The antibody Fv described here covered a largely helical surface on a peroxidase from Thermoplasmata. Acidic and basic side chains lay among small polar ones, beside an exposed phenylalanine and a short loop. All structures and outcomes came from computational prediction, and real binding may differ.

Target sequence: MIKDYRSVELPERLKAMISYAFELTKTPWEMKEEDVFSLKNTGFSDADILAINLIISYFNFVNRIALGLGVEFTGDEVTGYRY

Starting design: VH: DVQLQESGPSLVKPSQTLSLTCSVTGDSVTNGNWSWIRKFPGNRLEYMGYVDYDGNIYYNPSLKSRISITRDTSKNQYYLDLNSVTTEDTATYYCANNLYGYWGQGTLVTVSA VL: DIVLTQSPATLSVTPGNSVSLSCRASQSIKDFLHWYQQKSHESPRLLIKFAEFLESGIPSRFSGSGSGTDFTLSINSVETEDFGMYFCQQNYGRYFTFGGGTKLEIK

A model of the two together, with the target as the first chain:
């Protein structure tokens, strides 16, 4: 049975996920095979790690779009962009 | 609860293959890393290899040419084969699960003519 | 190949005193370092995982610290049941290794 990463209660697994997320977000070009295996070694399957990676990448994708376009929503501006 | 039990011969002749079985109860061999570890005379421990959640197998590079680890999920067992043994392979062999800190009781294997 | 060097090789202590055991890695293993105790004729027992997390059922007099290359196992007020071998083990990456061990013995 493969555990859902969101059901993980162990602090070492959470710490490993957060460290992985930080590296993938800030310095993705510095990711090593060892970082993936180390995440696996806290109890994640390959499927779990793919799911974790996709979630992190989705948030990075959205954030980079918003920041790169200067998109901001305000209460009175329906179609406007604010740099 | 989770129990691990090593089984196999206690005496193996040089140049033969050492074959051990780890029988697991209380959890599935697909849940976590399942390892083989040996303790030499003189209290030195060596991590021999393991099988992960997905069935991938990783060997200590120093043993790579001689070691084979396999598992049978239908029997809930995993196995160690160590080829071409010498007297230097005399040790107590343990199966273990890293995630839960569970260890078998260990089995002493002596390699002697 | 990641080498774990434990020191001292032997540590003599009077029960009631506190001790620290050292494990040093040949390269950074972040916090992927675990501590085991092994008494004569017994299987190893996990004490500390991921440098600092005390395993369930282990007395609170045991604690771990460190990251990167330098790690310490501390035993506050050693009890007679604590004597035996102590091993560090790393699982950074795909290849796992043990340290050479520290023997904790009565003074």

Residues were numbered sequentially along each chain, without an antibody numbering scheme. The starting design served as the first running best.

## Mutant 1

Heavy-chain Y53V/N98T was combined with light-chain R94E. Y53 had rested against target S45, N98 had no stable contact, and R94 had paired with target E33 while lying against F37. The predicted effect on binding was neutral, and the running best was retained. V53 still met S45, and E94 kept the F37 contact but faced the like charge of E33. The salt bridge may have mattered little, or opposing effects may have cancelled.

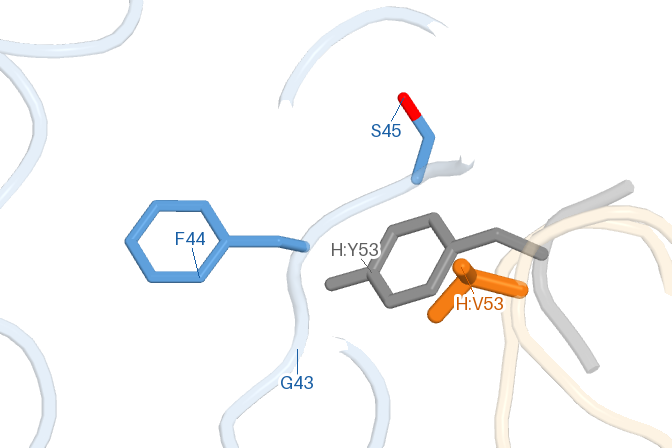
Heavy-chain Y53V near target G43, F44 and S45, with the old side chain gray, the new one orange and target residues blue. Throughout, dashed lines are the polar contacts of just the one model drawn; only those that persist from model to model count as bonds in the text.

## Mutant 2

Heavy-chain G32N accompanied light-chain N91S/F96P. G32 had made no lasting contact, whereas N91 and F96 had flanked target N41. Upon these changes, the complex was predicted to form more readily, and this became the running best. N32 grazed target T42 and G43, S91 preserved a backbone hydrogen bond to N41, and P96 still touched N41. Heavy-chain N33 and Y50 gained hydrogen bonds to the target K40 backbone and N41, respectively. Smaller side chains perhaps let this helix settle closer, although no change was isolated.

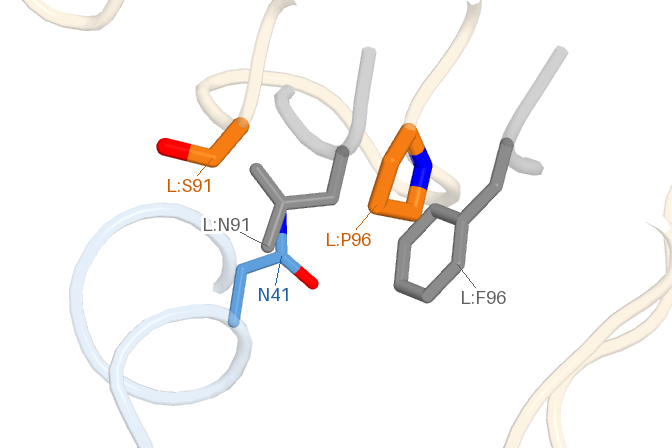
Light-chain N91S/F96P around target N41.

## Mutant 3

The changes were heavy-chain N33Q/D54L. N33 had hydrogen-bonded to the backbone of target K40 and N41, while D54 had touched target S45 and D46 and bonded to the D46 backbone. Introducing the pair brought a large decline in predicted binding, so it was discarded. Q33 only brushed K40 and N41, and L54 touched D46 without bonding. Glutamine was possibly too long for the geometry, and leucine's side chain cannot hydrogen-bond, so either could have contributed.

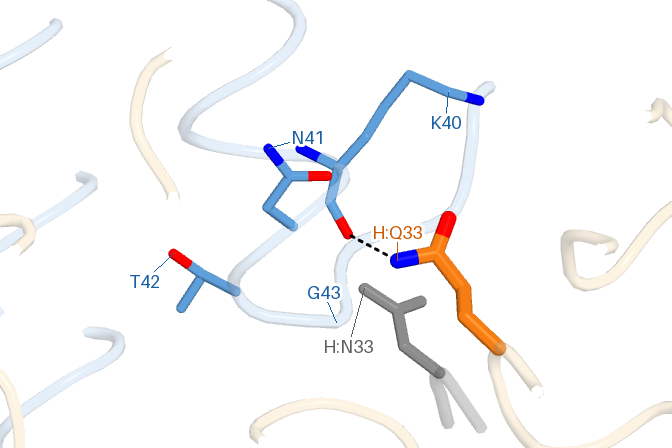
Heavy-chain N33Q beside target K40, N41, T42 and G43.

## Mutant 4

Heavy-chain Y53V was tested alone, replacing the tyrosine against target S45 in CDR-H2. The model indicated that binding would probably be improved, and the mutant became the running best. V53 retained the S45 contact, while heavy-chain N31, N32 and Y100 gained hydrogen bonds to target R13. A compact side chain may have allowed neighboring loops to approach. In mutant 1, different accompanying changes or the absence of N32 could have hidden this benefit.

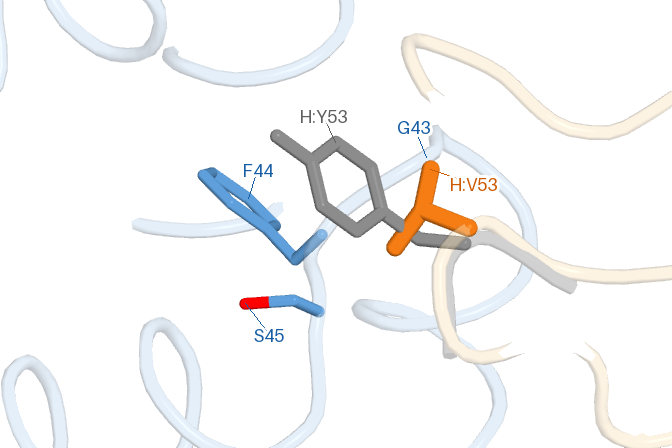
Heavy-chain Y53V beside target G43, F44 and S45.

## Mutant 5

Light-chain F32Y added a hydroxyl to a CDR-L1 ring lying across target A16, S19 and S38. Against the running best, it was predicted to leave a poorer binder and was dropped. Y32 touched the same residues, although heavy-chain N33 lost its bond to the target N41 backbone. The local contacts did not explain the decline; the hydroxyl may have fitted poorly.

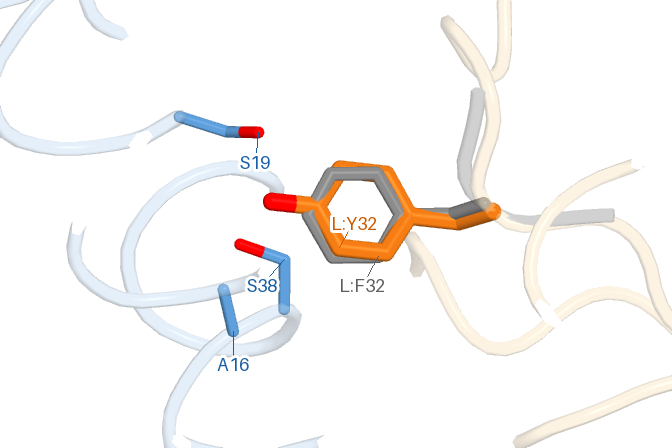
Light-chain F32Y against target A16, S19 and S38.

## Mutant 6

Heavy-chain N33S/D54K was joined to light-chain F32Y. The original residues had engaged the target at the K40 and N41 backbone, at S45 and D46, and at A16, S19 and S38, respectively. The computed effect on binding was strongly detrimental, and the running best stood. The complex could not be modelled reliably, so new contacts were unknown. As F32Y alone had cost less, the heavy-chain changes probably added to the loss.

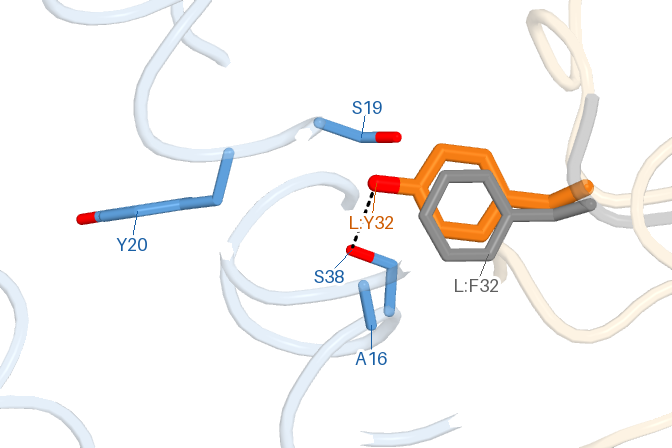
Light-chain F32Y with target A16, S19, Y20 and S38.

## Mutant 7

Heavy-chain Y100H was paired with light-chain Y92N. Y100 had covered target E12 and T42 and bonded to R13 and the T42 backbone. Y92 had spanned target E34, D35 and S38, hydrogen-bonding to the last two. Upon both replacements, the complex was expected to form far less readily, and neither was kept. H100 held no persistent contact, and N92 only skimmed target E34, S38 and N41. The shorter side chains apparently lacked tyrosine's reach and broad face.

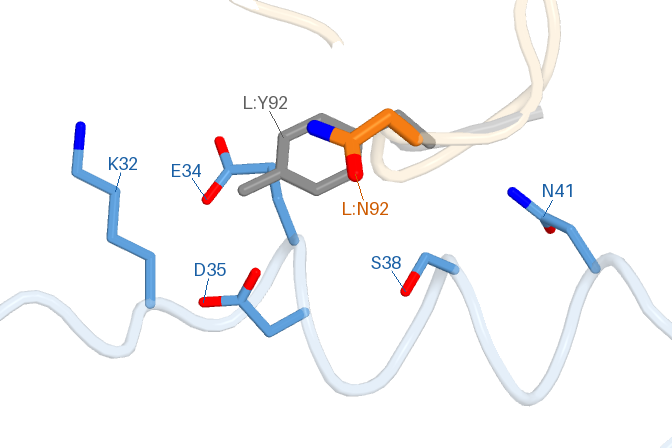
Light-chain Y92N near target K32, E34, D35, S38 and N41.

## Mutant 8

This mutant carried heavy-chain N31S and light-chain G93A/R94E. The backbones of N31 and G93 had bonded to target R13 and N41, respectively, and R94 had met target E33 and F37. Introducing all three gave no appreciable shift in predicted binding, leaving the running best in place. S31 scarcely reached R13, A93 kept its backbone bond, and E94 remained against F37 near E33. A second tolerated charge reversal suggested that this salt bridge was dispensable.

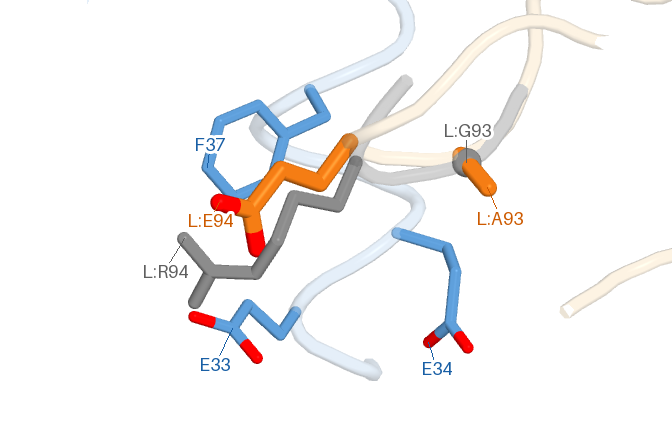
Light-chain G93A/R94E near target E33, E34 and F37.

## Mutant 9

Light-chain E52D/Y95L altered CDR-L2 and CDR-L3 residues that had no consistent contact with the target. With these changes, binding was predicted to be improved, and the mutant became the running best. Neither new residue engaged the target, and heavy-chain N33 and Y100 lost bonds to target N41 and R13, respectively. The contacts did not account for the gain, which might have arisen indirectly through loop shape.

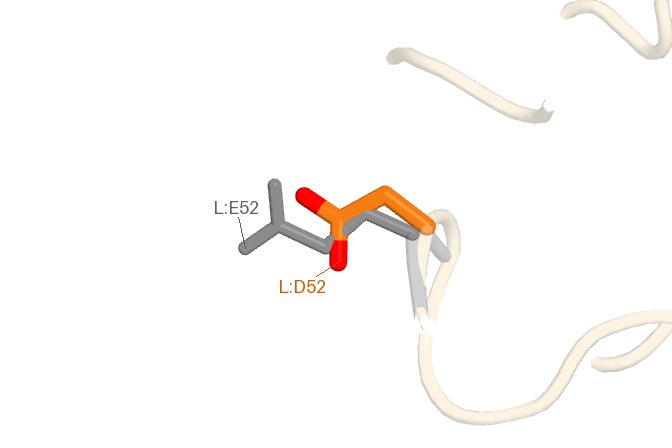
Light-chain E52D, with no target residue close enough to be drawn.

## Mutant 10

Heavy-chain N33R/Y50Q came with light-chain S91N. N33 had bonded to the target K40 backbone, and Y50 and the S91 backbone to target N41. Against the running best, the set was predicted to give a poorer binder and was not adopted. All three new residues bonded to N41, but position 33 lost its K40 bond and heavy-chain D52 no longer packed against K40. Crowding around N41 may have loosened the hold on its neighbor.

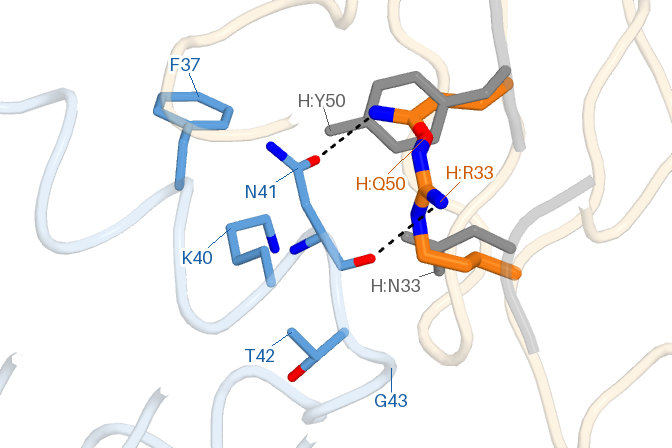
Heavy-chain N33R/Y50Q near target F37, K40, N41, T42 and G43.

## Mutant 11

Light-chain F32I/Y92L replaced the rings covering target A16, S19 and S38, and E34, D35 and S38, respectively. The predicted effect on binding was severely detrimental, so the pair was rejected. I32 only grazed S38, while L92 kept the E34 contact and the backbone bond with S38 but lost D35. Branched aliphatic groups seemingly covered too little of these helices, and leucine had no hydroxyl to offer.

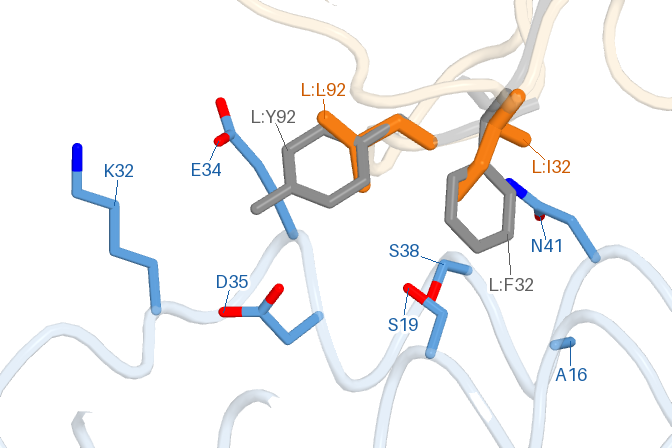
Light-chain F32I/Y92L facing target A16, S19, K32, E34, D35, S38 and N41.

## Mutant 12

Heavy-chain Y58F removed the hydroxyl from a CDR-H2 ring resting against target F37 and K40. Upon this change, the modelled complex formed about as readily, and the running best was unchanged. F58 preserved both contacts, suggesting that the ring provided the useful interaction.

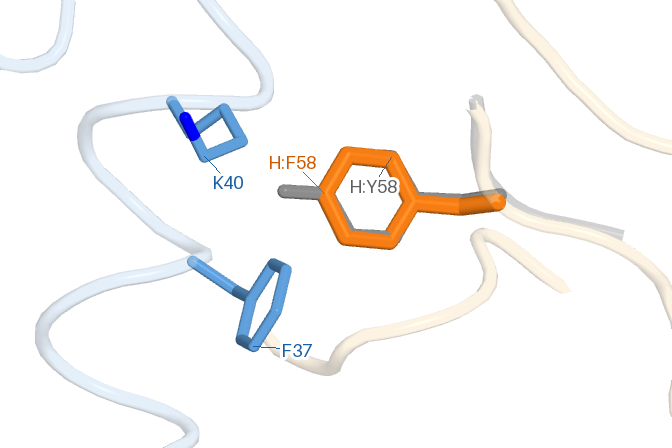
Heavy-chain Y58F against target F37 and K40.

## Mutant 13

The changes were heavy-chain D54S/L99F. D54 had touched target S45 and bonded to the D46 backbone despite their like charges, and L99 had met target T42. Introducing them produced no clear shift in predicted binding, and they were not carried forward. S54 kept the D46 bond, and F99 reached target E12 as well as T42. A small hydrogen-bonding residue therefore appeared sufficient at position 54.

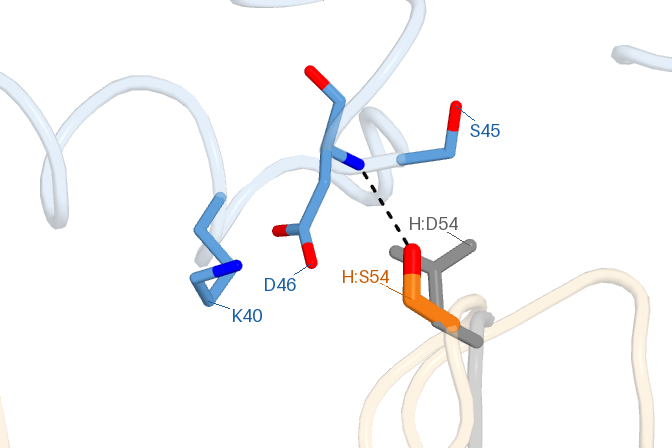
Heavy-chain D54S near target K40, S45 and D46.

## Mutant 14

Heavy-chain Y58F was combined with light-chain F32W/F50D. Y58 had contacted target F37 and K40; F32, target A16, S19 and S38; and F50, target E12 and K15. With these changes, predicted binding was essentially untouched, and the running best remained. F58 kept its contacts, and W32 covered K15, A16 and S38. D50 formed a salt bridge with K15 but approached the acidic E12, which lost its bridge to light-chain K49. The heavy chain also reached target R6, so gains and losses may have balanced.

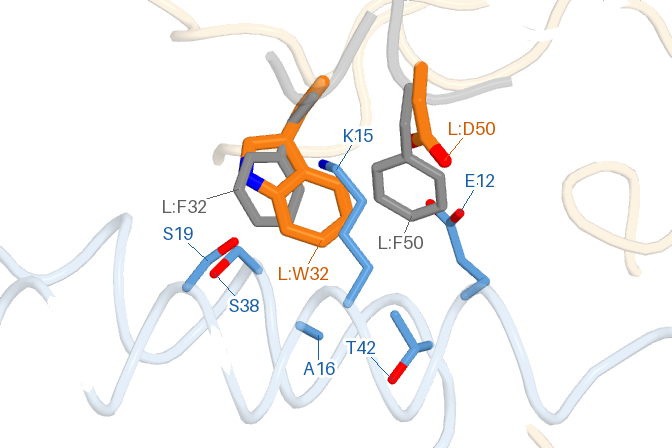
Light-chain F32W/F50D near target E12, K15, A16, S19, S38 and T42.

## Mutant 15

This mutant carried light-chain K30R/F32L/G93V. K30 had formed salt bridges with target E23 and D35, F32 had covered target A16, S19 and S38, and the G93 backbone had bonded to target N41. Against the running best, it was predicted to be a much poorer binder and was set aside. R30 bridged only to D35 while touching E23, L32 retained only S38, and V93 kept its bond and met target E34. Loss of the ring was a plausible but unisolated cause.

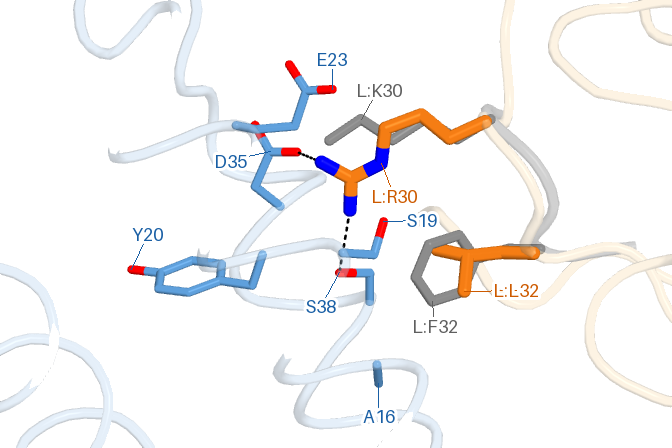
Light-chain K30R/F32L near target A16, S19, Y20, E23, D35 and S38.

## Mutant 16

Light-chain F32I alone replaced the ring over target A16, S19 and S38. Its computed effect on binding was detrimental, and it was not retained. I32 lost A16 and S19 and hardly reached S38, consistent with a preference for an aromatic face over these small residues. The steeper decline of mutant 11 implied an additional cost from light-chain Y92L.

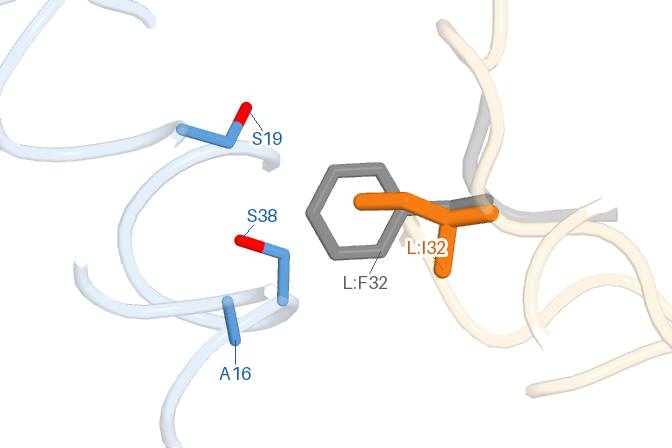
Light-chain F32I opposite target A16, S19 and S38.

## Mutant 17

Light-chain K30L replaced the lysine that paired with target E23 and D35. Upon this change, the complex was predicted to form about as readily, and the running best was kept. L30 lay against E23 without either salt bridge, and light-chain Y92 gained contact with target K32. The ion pairs perhaps contributed little beyond what this packing replaced.

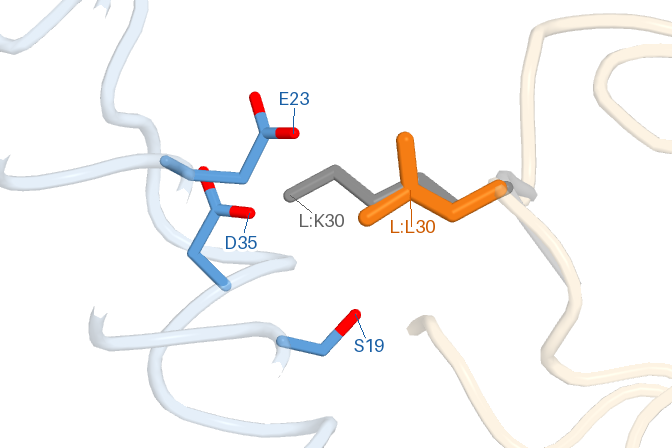
Light-chain K30L near target S19, E23 and D35.

## Final design and target preferences

Mutant 9 was the overall best, carrying heavy-chain G32N/Y53V and light-chain E52D/N91S/Y95L/F96P. It was predicted to bind far better than the starting design, with a confidently modelled interface.

Final design: VH: DVQLQESGPSLVKPSQTLSLTCSVTGDSVTNNNWSWIRKFPGNRLEYMGYVDVDGNIYYNPSLKSRISITRDTSKNQYYLDLNSVTTEDTATYYCANNLYGYWGQGTLVTVSA VL: DIVLTQSPATLSVTPGNSVSLSCRASQSIKDFLHWYQQKSHESPRLLIKFADFLESGIPSRFSGSGSGTDFTLSINSVETEDFGMYFCQQSYGRLPTFGGGTKLEIK

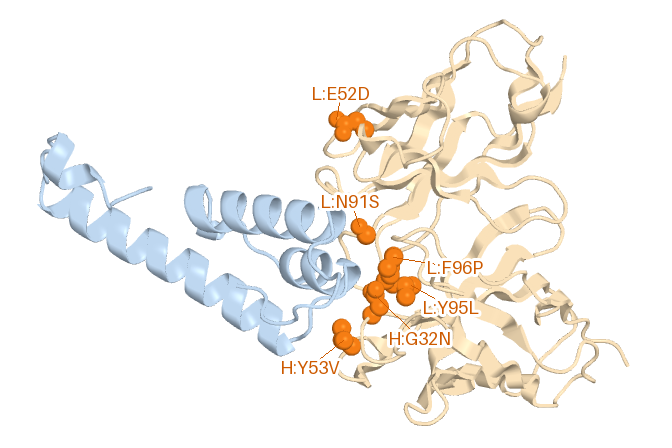
The final complex, with the target pale blue, the binder pale orange and side chains differing from the start as orange spheres.

The predictions favored aromatic coverage of the helices: light-chain F32 over target A16, S19 and S38, light-chain Y92 along target E34, D35 and S38, and probably heavy-chain Y100 over target L10, E12 and T42. At light-chain position 32, tryptophan was tolerated in one combination, whereas tyrosine and isoleucine each lowered predicted binding.

Around target K40 and N41, the favored arrangement combined hydrogen bonds from heavy-chain N33 and Y50 and the backbones of light-chain S91 and G93 with a salt bridge from heavy-chain D52. Every mutant replacing N33 fared worse, though each carried other changes. Near target S45 and D46, the predictions favored valine at heavy-chain position 53 and accepted aspartate or serine at 54.

The heavy-chain Y58 hydroxyl and the salt bridges of light-chain K30 and R94 appeared dispensable. Overall, the predictions argued against shrinking the rings at light-chain 32 and 92 or heavy-chain 100, and against disturbing the hydrogen bonds to the target backbone at K40 and D46.